Nanobody designs against gamma-soluble NSF attachment protein

The target is gamma-soluble NSF attachment protein from Mesangiospermae, possibly a single domain of it: MASSSADPEKLMAKADKLTKLSFTRWNADWKSATALYEQAAIAYRFRKDNEKAKDAFEKASKGQEMISSPWDAAKHMENAGALAKELGLWNEVSDFYRRASEFYRECGRSQPASDALAKGASALEDKAPEEATKLYDDACTLLEEDGKEQMAFDLYRAAASLYVKLEKVLGCRCIPFKTWFSC

The starting nanobody, numbered sequentially along the chain rather than by an antibody scheme: QVQLQESGGGLVQAGDSLRLSCAASGRTFSIKGMGWFRQAPGKEREFVAASDEDIIYADSVKGRFTISRNNAKNTVYLQMNSLKPEDTAVYYCVALAEERIRGSSVSYSVLYWGQGTQVTVSS

All the structures and binding outcomes that follow are computed predictions, and none is a measurement.

Design 1. The edit is A50->V, in the binder's CDR2, where the alanine's methyl group rests against F23 in a loop of the target. In summary, the prediction for A50->V is a large setback, and the starting nanobody remains the parent sequence. V50 still touches F23, so the loss does not come from a missing contact. Valine branches right next to the backbone, and the likely trouble is that its extra bulk keeps the target's ring from settling as it does over alanine.

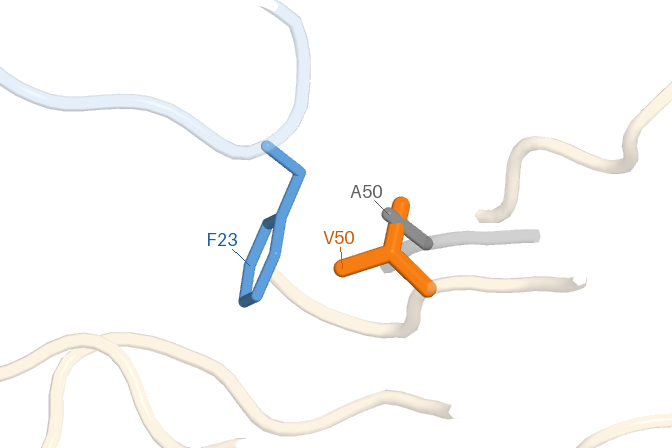
A50->V beside the target's F23, with the old side chain in gray, the new one in orange and the target in blue. Dashes in these pictures mark polar contacts in a single prediction; a bond that most other predictions lack is treated as absent in the text.

Design 2. The edits are A50->V + S109->Y. A50 lies against the target's F23, while S109, in CDR3, touches the target's L21 and hydrogen bonds to the backbone of T19 and L21. After these edits, the predicted affinity for the target is far lower. The complex cannot be modelled with confidence, so there are no new contacts to read. Tyrosine would hold its hydroxyl much farther out than serine does, probably too far for the same backbone bonds. However, A50->V is costly by itself, so this design says little about Y109.

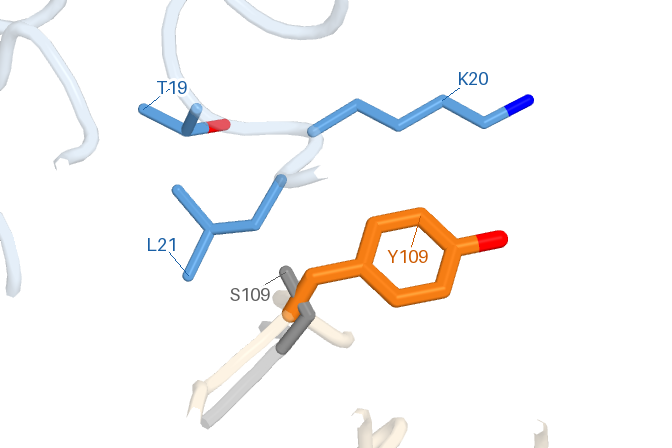
S109->Y with the target's T19, K20 and L21.

Design 3. The edits are V94->T + R102->K + S109->L, all in CDR3. V94 sits against the target's F23, R102 forms a salt bridge with the target's E102, and S109 bonds to the backbone of T19 and L21. In predicted binding, this set underperforms the parent sequence by a wide margin, and no reliable arrangement of the two proteins emerges. Lysine keeps the positive charge, but threonine brings a polar group next to an aromatic ring, and leucine has no hydroxyl to offer the target's backbone. Those are plausible costs that we cannot separate here.

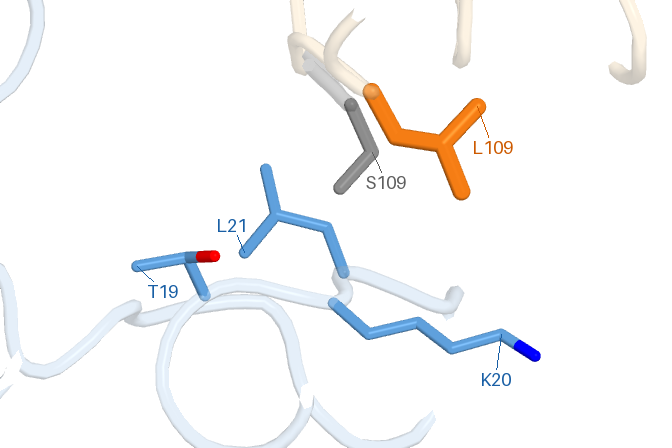
S109->L with the target's T19, K20 and L21.

Design 4. The edit is Y108->R. This CDR3 tyrosine lies against W30 and K62, both in helices of the target, and also hydrogen bonds to K62. Compared with the parent sequence, the Y108->R variant ranks far lower for predicted binding, and its position on the target is uncertain. With only one edit, we can assign the loss to this position. Tyrosine offers a flat ring to the tryptophan and to the lysine's carbon chain, along with a hydroxyl for hydrogen bonding. Arginine probably fails to replace that combination, and it would put a positive charge beside K62.

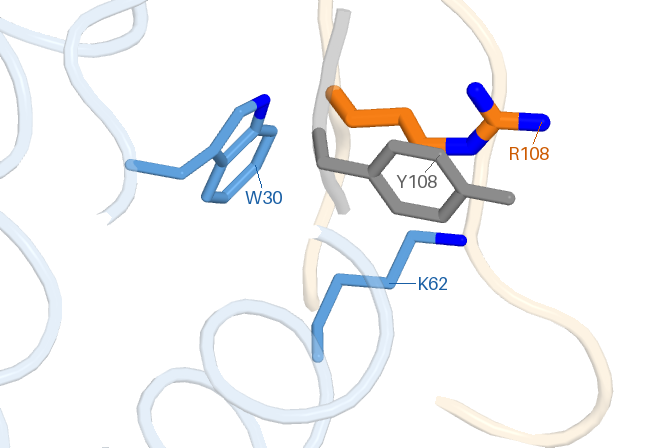
Y108->R with the target's W30 and K62.

Design 5. The edits are E99->D + L111->M, both in CDR3. E99 has no steady contact with the target, and L111 touches the target's L21 and W26. This variant is predicted to bind more strongly than the parent sequence, so both edits are carried forward. D99 likewise stays clear of the target, while M111 keeps W26 and trades L21 for F23. Methionine is unbranched and flexible, and its sulfur sits well against aromatic rings, which may suit this spot. That is an attractive explanation, but D99 could also contribute by influencing the shape of CDR3.

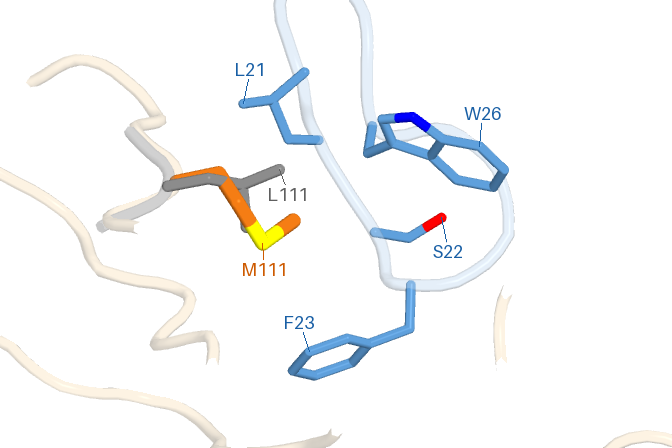
L111->M with the target's L21, S22, F23 and W26.

Design 6. The edits are I101->Y + Y108->K. In CDR3, I101 leans on the target's E58, and Y108 engages the target's W30 and K62. The computed effect is strongly unfavorable for binding, and the model finds no dependable docking. As in design 4, a positive side chain replaces the ring next to K62, which could be enough to account for the result. We therefore learn little about whether position 101 accepts tyrosine.

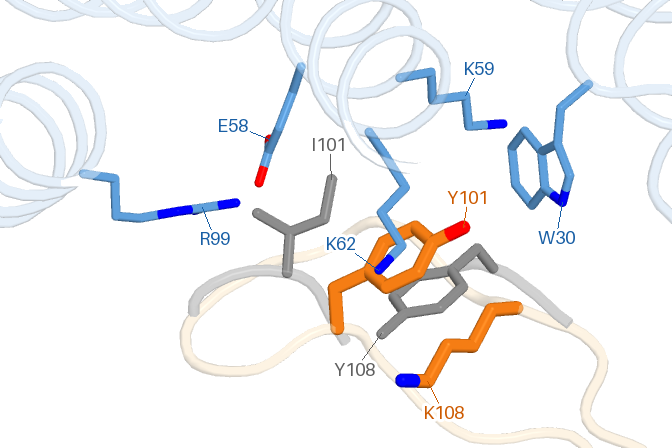
I101->Y + Y108->K with the target's W30, E58, K59, K62 and R99.

Design 7. The edit is V94->A, which shortens a CDR3 side chain that rests on the target's F23. Overall, V94->A is predicted to be a roughly neutral change, and the parent sequence stays as it is. A94 only grazes F23, but the binder's framework picks up contacts, F37 with the target's F23 and F47 with its W26. These may make up for what the valine supplied. Notice that a residue can touch the target without being essential.

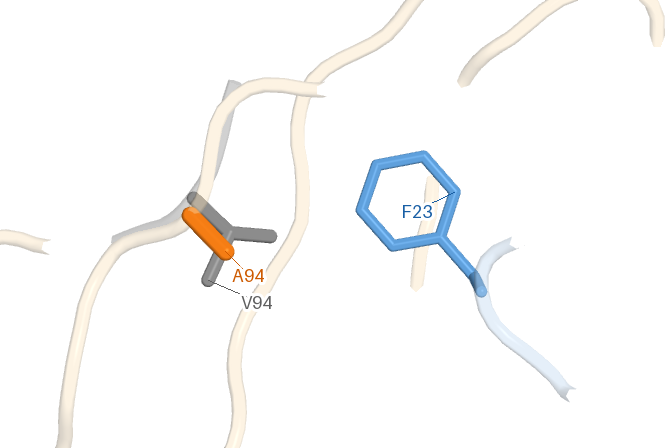
V94->A beside the target's F23.

Design 8. The edits are S104->L + V106->S + Y108->D, along the part of CDR3 that faces the target's helices. S104 hydrogen bonds to the target's E58 and touches F96, V106 lies against D55, E58 and K59, and Y108 meets W30 and K62. With these edits, the expected affinity is much lower. L104 touches E58 without the hydrogen bond, S106 only brushes K59, and D108 forms a salt bridge with K62 but leaves W30. Elsewhere, the binder's I101 loses E58, its R102 loses the bridge to E102, and its S109 loses a contact with K20. One new charge pair apparently cannot repay such widespread loosening, though no single edit can be blamed.

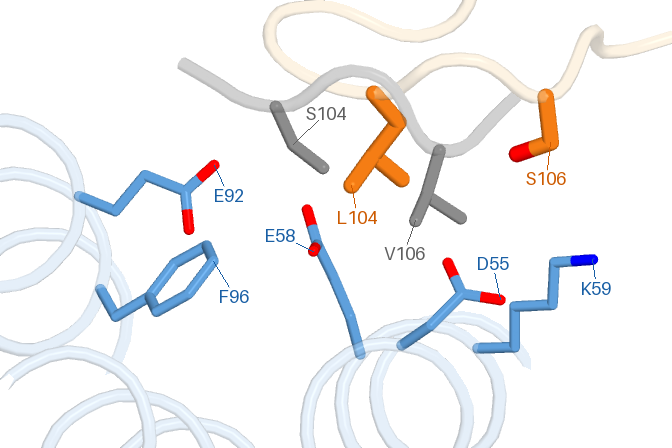
S104->L + V106->S with the target's D55, E58, K59, E92 and F96.

Design 9. The edits are V94->A + R100->P + S107->P, all in CDR3. V94 touches the target's F23, R100 has no lasting target contact, and S107 skims the target's K59. In the prediction, this set outperforms the parent sequence, and all three edits are kept. A94 only grazes F23, P100 remains off the target, and P107 still skims K59. The new contacts appear elsewhere: the binder's F37 reaches F23, and its I101 reaches K59 and K62. Because V94->A alone is about neutral, the gain probably involves one or both prolines. Proline restricts the backbone and may hold CDR3 in a shape that suits the helices, but neither proline is tested alone.

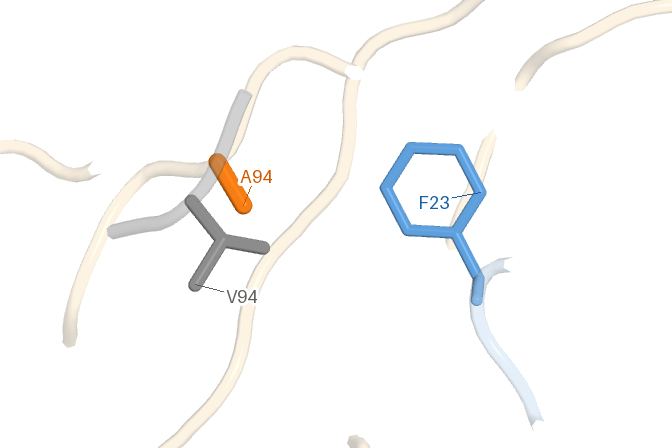
V94->A, one of this design's edits, beside the target's F23.

Design 10. The edit is V106->L, at the CDR3 position lying against the target's D55, E58 and K59. Set against the parent sequence, the V106->L variant ranks higher for predicted binding and becomes the new parent. L106 touches the same residues, while the binder's I101 gives up its contact with E58 and its S104 gives up F96. The contacts alone therefore do not explain the gain. Charged side chains have nonpolar stretches near the backbone, and the longer leucine may cover these more snugly than valine does.

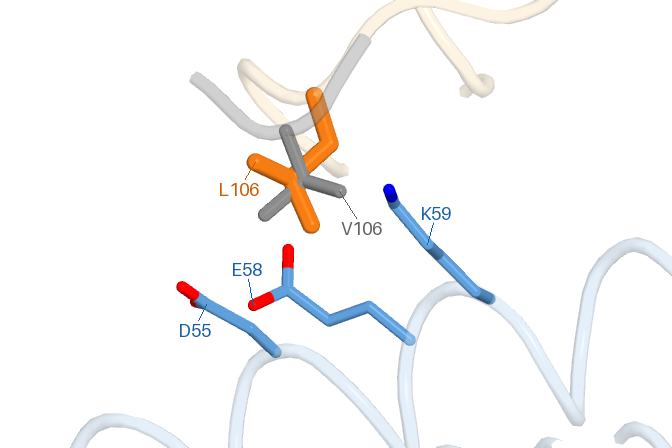
V106->L with the target's D55, E58 and K59.

Design 11. The edit is R102->E, a charge reversal in CDR3. In the parent sequence, R102 forms a salt bridge with the target's E102 but also lies against the target's like-charged R99. The modelled association with the target is about as strong in this variant as in the parent, and the edit is not kept. The binder's new glutamate touches R99 and forms a salt bridge with it, while sitting close to the target's E102. Either charge thus meets both attraction and repulsion, which probably explains the even result.

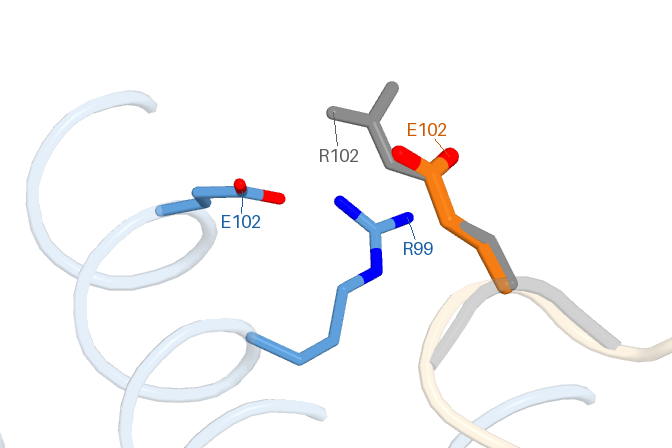
The binder's R102->E with the target's R99 and E102.

Design 12. The edits are G33->I + A50->P + R102->S. G33, in CDR1, is only just in contact with the target's F23, A50 rests against that ring, and R102 sits by the target's R99 and E102. The predicted effect is unfavorable for binding. I33 now lies against F23, P50 has no steady target contact, and S102 touches and hydrogen bonds to R99 without a salt bridge. Since position 102 tolerates a charge reversal, suspicion falls more on the changes around F23, where isoleucine may not make up for losing the alanine's fit. The edits come together, so this remains an inference.

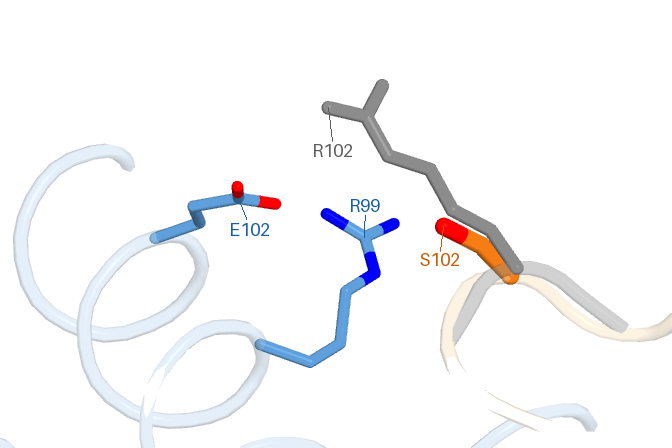
R102->S with the target's R99 and E102.

Design 13. The edit is L96->F. This CDR3 leucine nestles against L21 and F23 in the target's loop. The prediction for L96->F amounts to a major setback. The binder's F96 keeps both contacts and adds the target's S22, a reminder that touching more residues need not mean fitting better. As at position 50, the space beside F23 seems limited, and a rigid ring may push the loop away from its preferred seat.

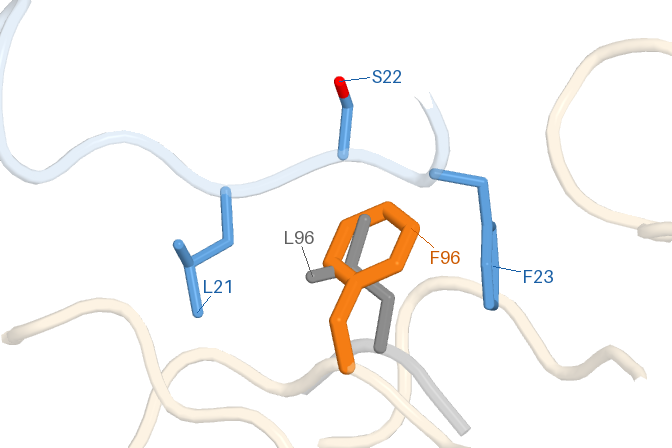
L96->F with the target's L21, S22 and F23.

Design 14. The edits are G103->Y + Y108->R + S109->K, all in CDR3. G103 lightly touches the target's D95 and F96, Y108 engages W30 and K62, and S109 lies against K20 and L21 while bonding to the backbone of L21. After these edits, the computed affinity is far lower, with no trustworthy model of the complex. Y108->R is already very costly alone in design 4. Lysine at 109 would add a positive charge near the target's K20, and tyrosine at 103 would remove glycine's backbone freedom, but their own effects are unknown.

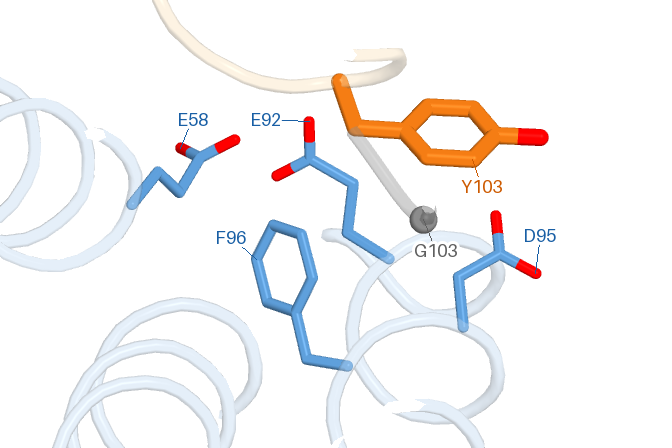
G103->Y, with the variant laid onto the parent's pose, near the target's E58, E92, D95 and F96.

Design 15. The edits are L106->F + S109->N. L106 covers the target's D55, E58 and K59, and S109 touches K20 and L21 and bonds to the L21 backbone. This pair is predicted to fall far short of the parent sequence. F106 keeps the same neighbors, and N109 keeps its contact and backbone bond with L21 but no longer touches K20. Farther off, the binder's E98 loses its salt bridge with K20, I101 comes away from K59, and R102 comes away from R99. Both replacements are larger, and either might shift CDR3 enough to disturb these other contacts.

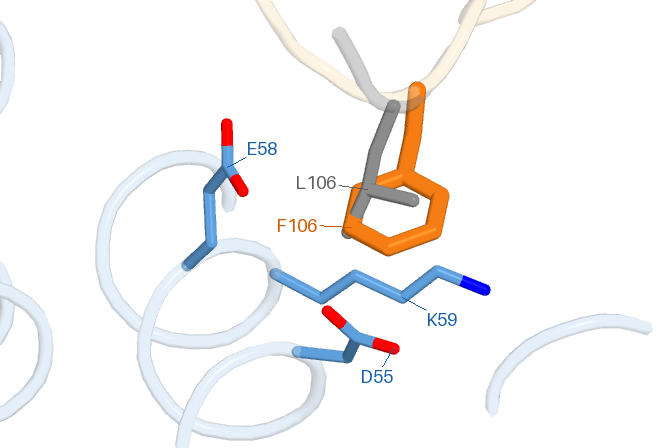
L106->F with the target's D55, E58 and K59.

Design 16. The edits are L96->W + S105->N + S109->Y, all in CDR3. L96 lies against the target's L21 and F23, S105 glances off E58 and E92, and S109 holds the loop at K20 and L21. Measured against the parent sequence in the model, this variant ranks much lower for predicted binding, and its docking is unresolved. Tryptophan is larger still than the phenylalanine of design 13, and tyrosine puts another ring against the same target loop. Crowding is a reasonable guess, and nothing can be concluded about N105.

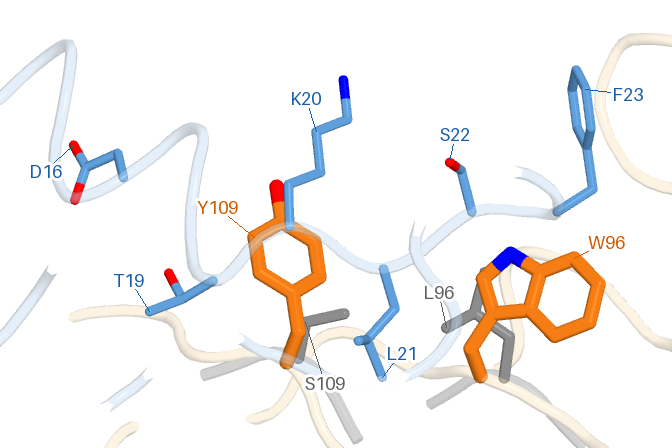
S109->Y + L96->W with the target's D16, T19, K20, L21, S22 and F23.

Design 17. The edit is M34->Q, in CDR1, where the methionine makes only marginal contact with the target's F23. The variant is expected to hold the target about as strongly as the parent sequence does, and the parent is retained. Q34 is just as marginal a neighbor of F23. This side chain usually points into a nanobody's core, so it probably contributes little directly to the interface. An even result for binding does not tell us whether the fold is equally stable.

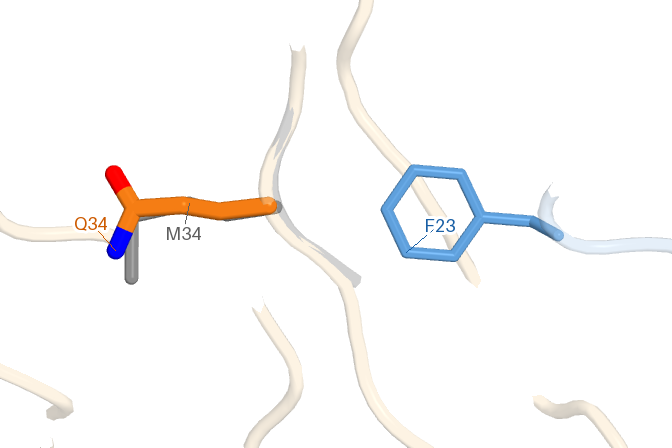
M34->Q near the target's F23.

Design 18. The edit is V110->F, at a CDR3 position that only brushes the target's L21. The modelled effect on binding is strongly unfavorable. F110 also just brushes L21, so the contacts do not explain the loss. Position 110 lies between the binder's S109 and M111, which both grip the target's loop, and a bulky ring here may distort that stretch of CDR3.

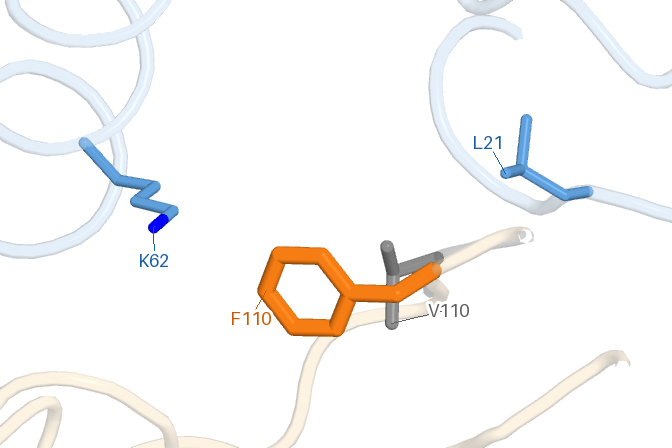
V110->F with the target's L21 and K62.

The best sequence overall is design 10, which carries V94->A + E99->D + R100->P + V106->L + S107->P + L111->M. It has a confidently modelled interface and is predicted to bind far better than the starting nanobody.

Its sequence is: QVQLQESGGGLVQAGDSLRLSCAASGRTFSIKGMGWFRQAPGKEREFVAASDEDIIYADSVKGRFTISRNNAKNTVYLQMNSLKPEDTAVYYCAALAEDPIRGSSLPYSVMYWGQGTQVTVSS

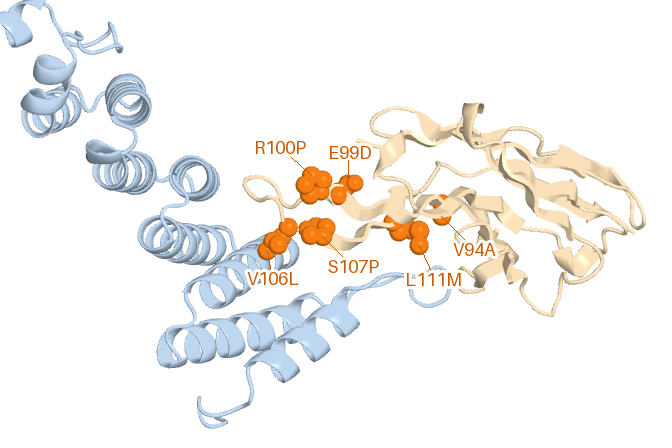
The whole final complex, with the target in pale blue, the binder in pale orange and the side chains that differ from the start as orange spheres.

What the predictions favor for this target is, first, a close-fitting, largely nonpolar cradle for its loop residues L21, F23 and W26. The binder's F37, F47 and M111 meet both aromatic rings, A50 and D52 touch F23, W113 touches W26, and L96 spans L21 and F23. Position 50 does best small and position 96 as leucine, while 94 can be valine or alanine. Along the same target loop, the binder's E98 pairs with K20 and its S109 bonds to the backbone of L21. Every design that replaces this serine is predicted to be far worse, although each carries other edits too.

On the target's helices, the predictions favor the binder's Y108 against W30 and K62, and leucine at 106 over D55, E58 and K59. They are supported by I101 against K59 and K62 and by the hydroxyl of S104 bonding to E58. Binder position 102 accepts either arginine or glutamate between the target's R99 and E102, and the prolines at 100 and 107 may help by stiffening CDR3. The changes to avoid are a charged residue in place of Y108, extra bulk at 50 or 96, and a large ring at 110, even though that position hardly meets the target.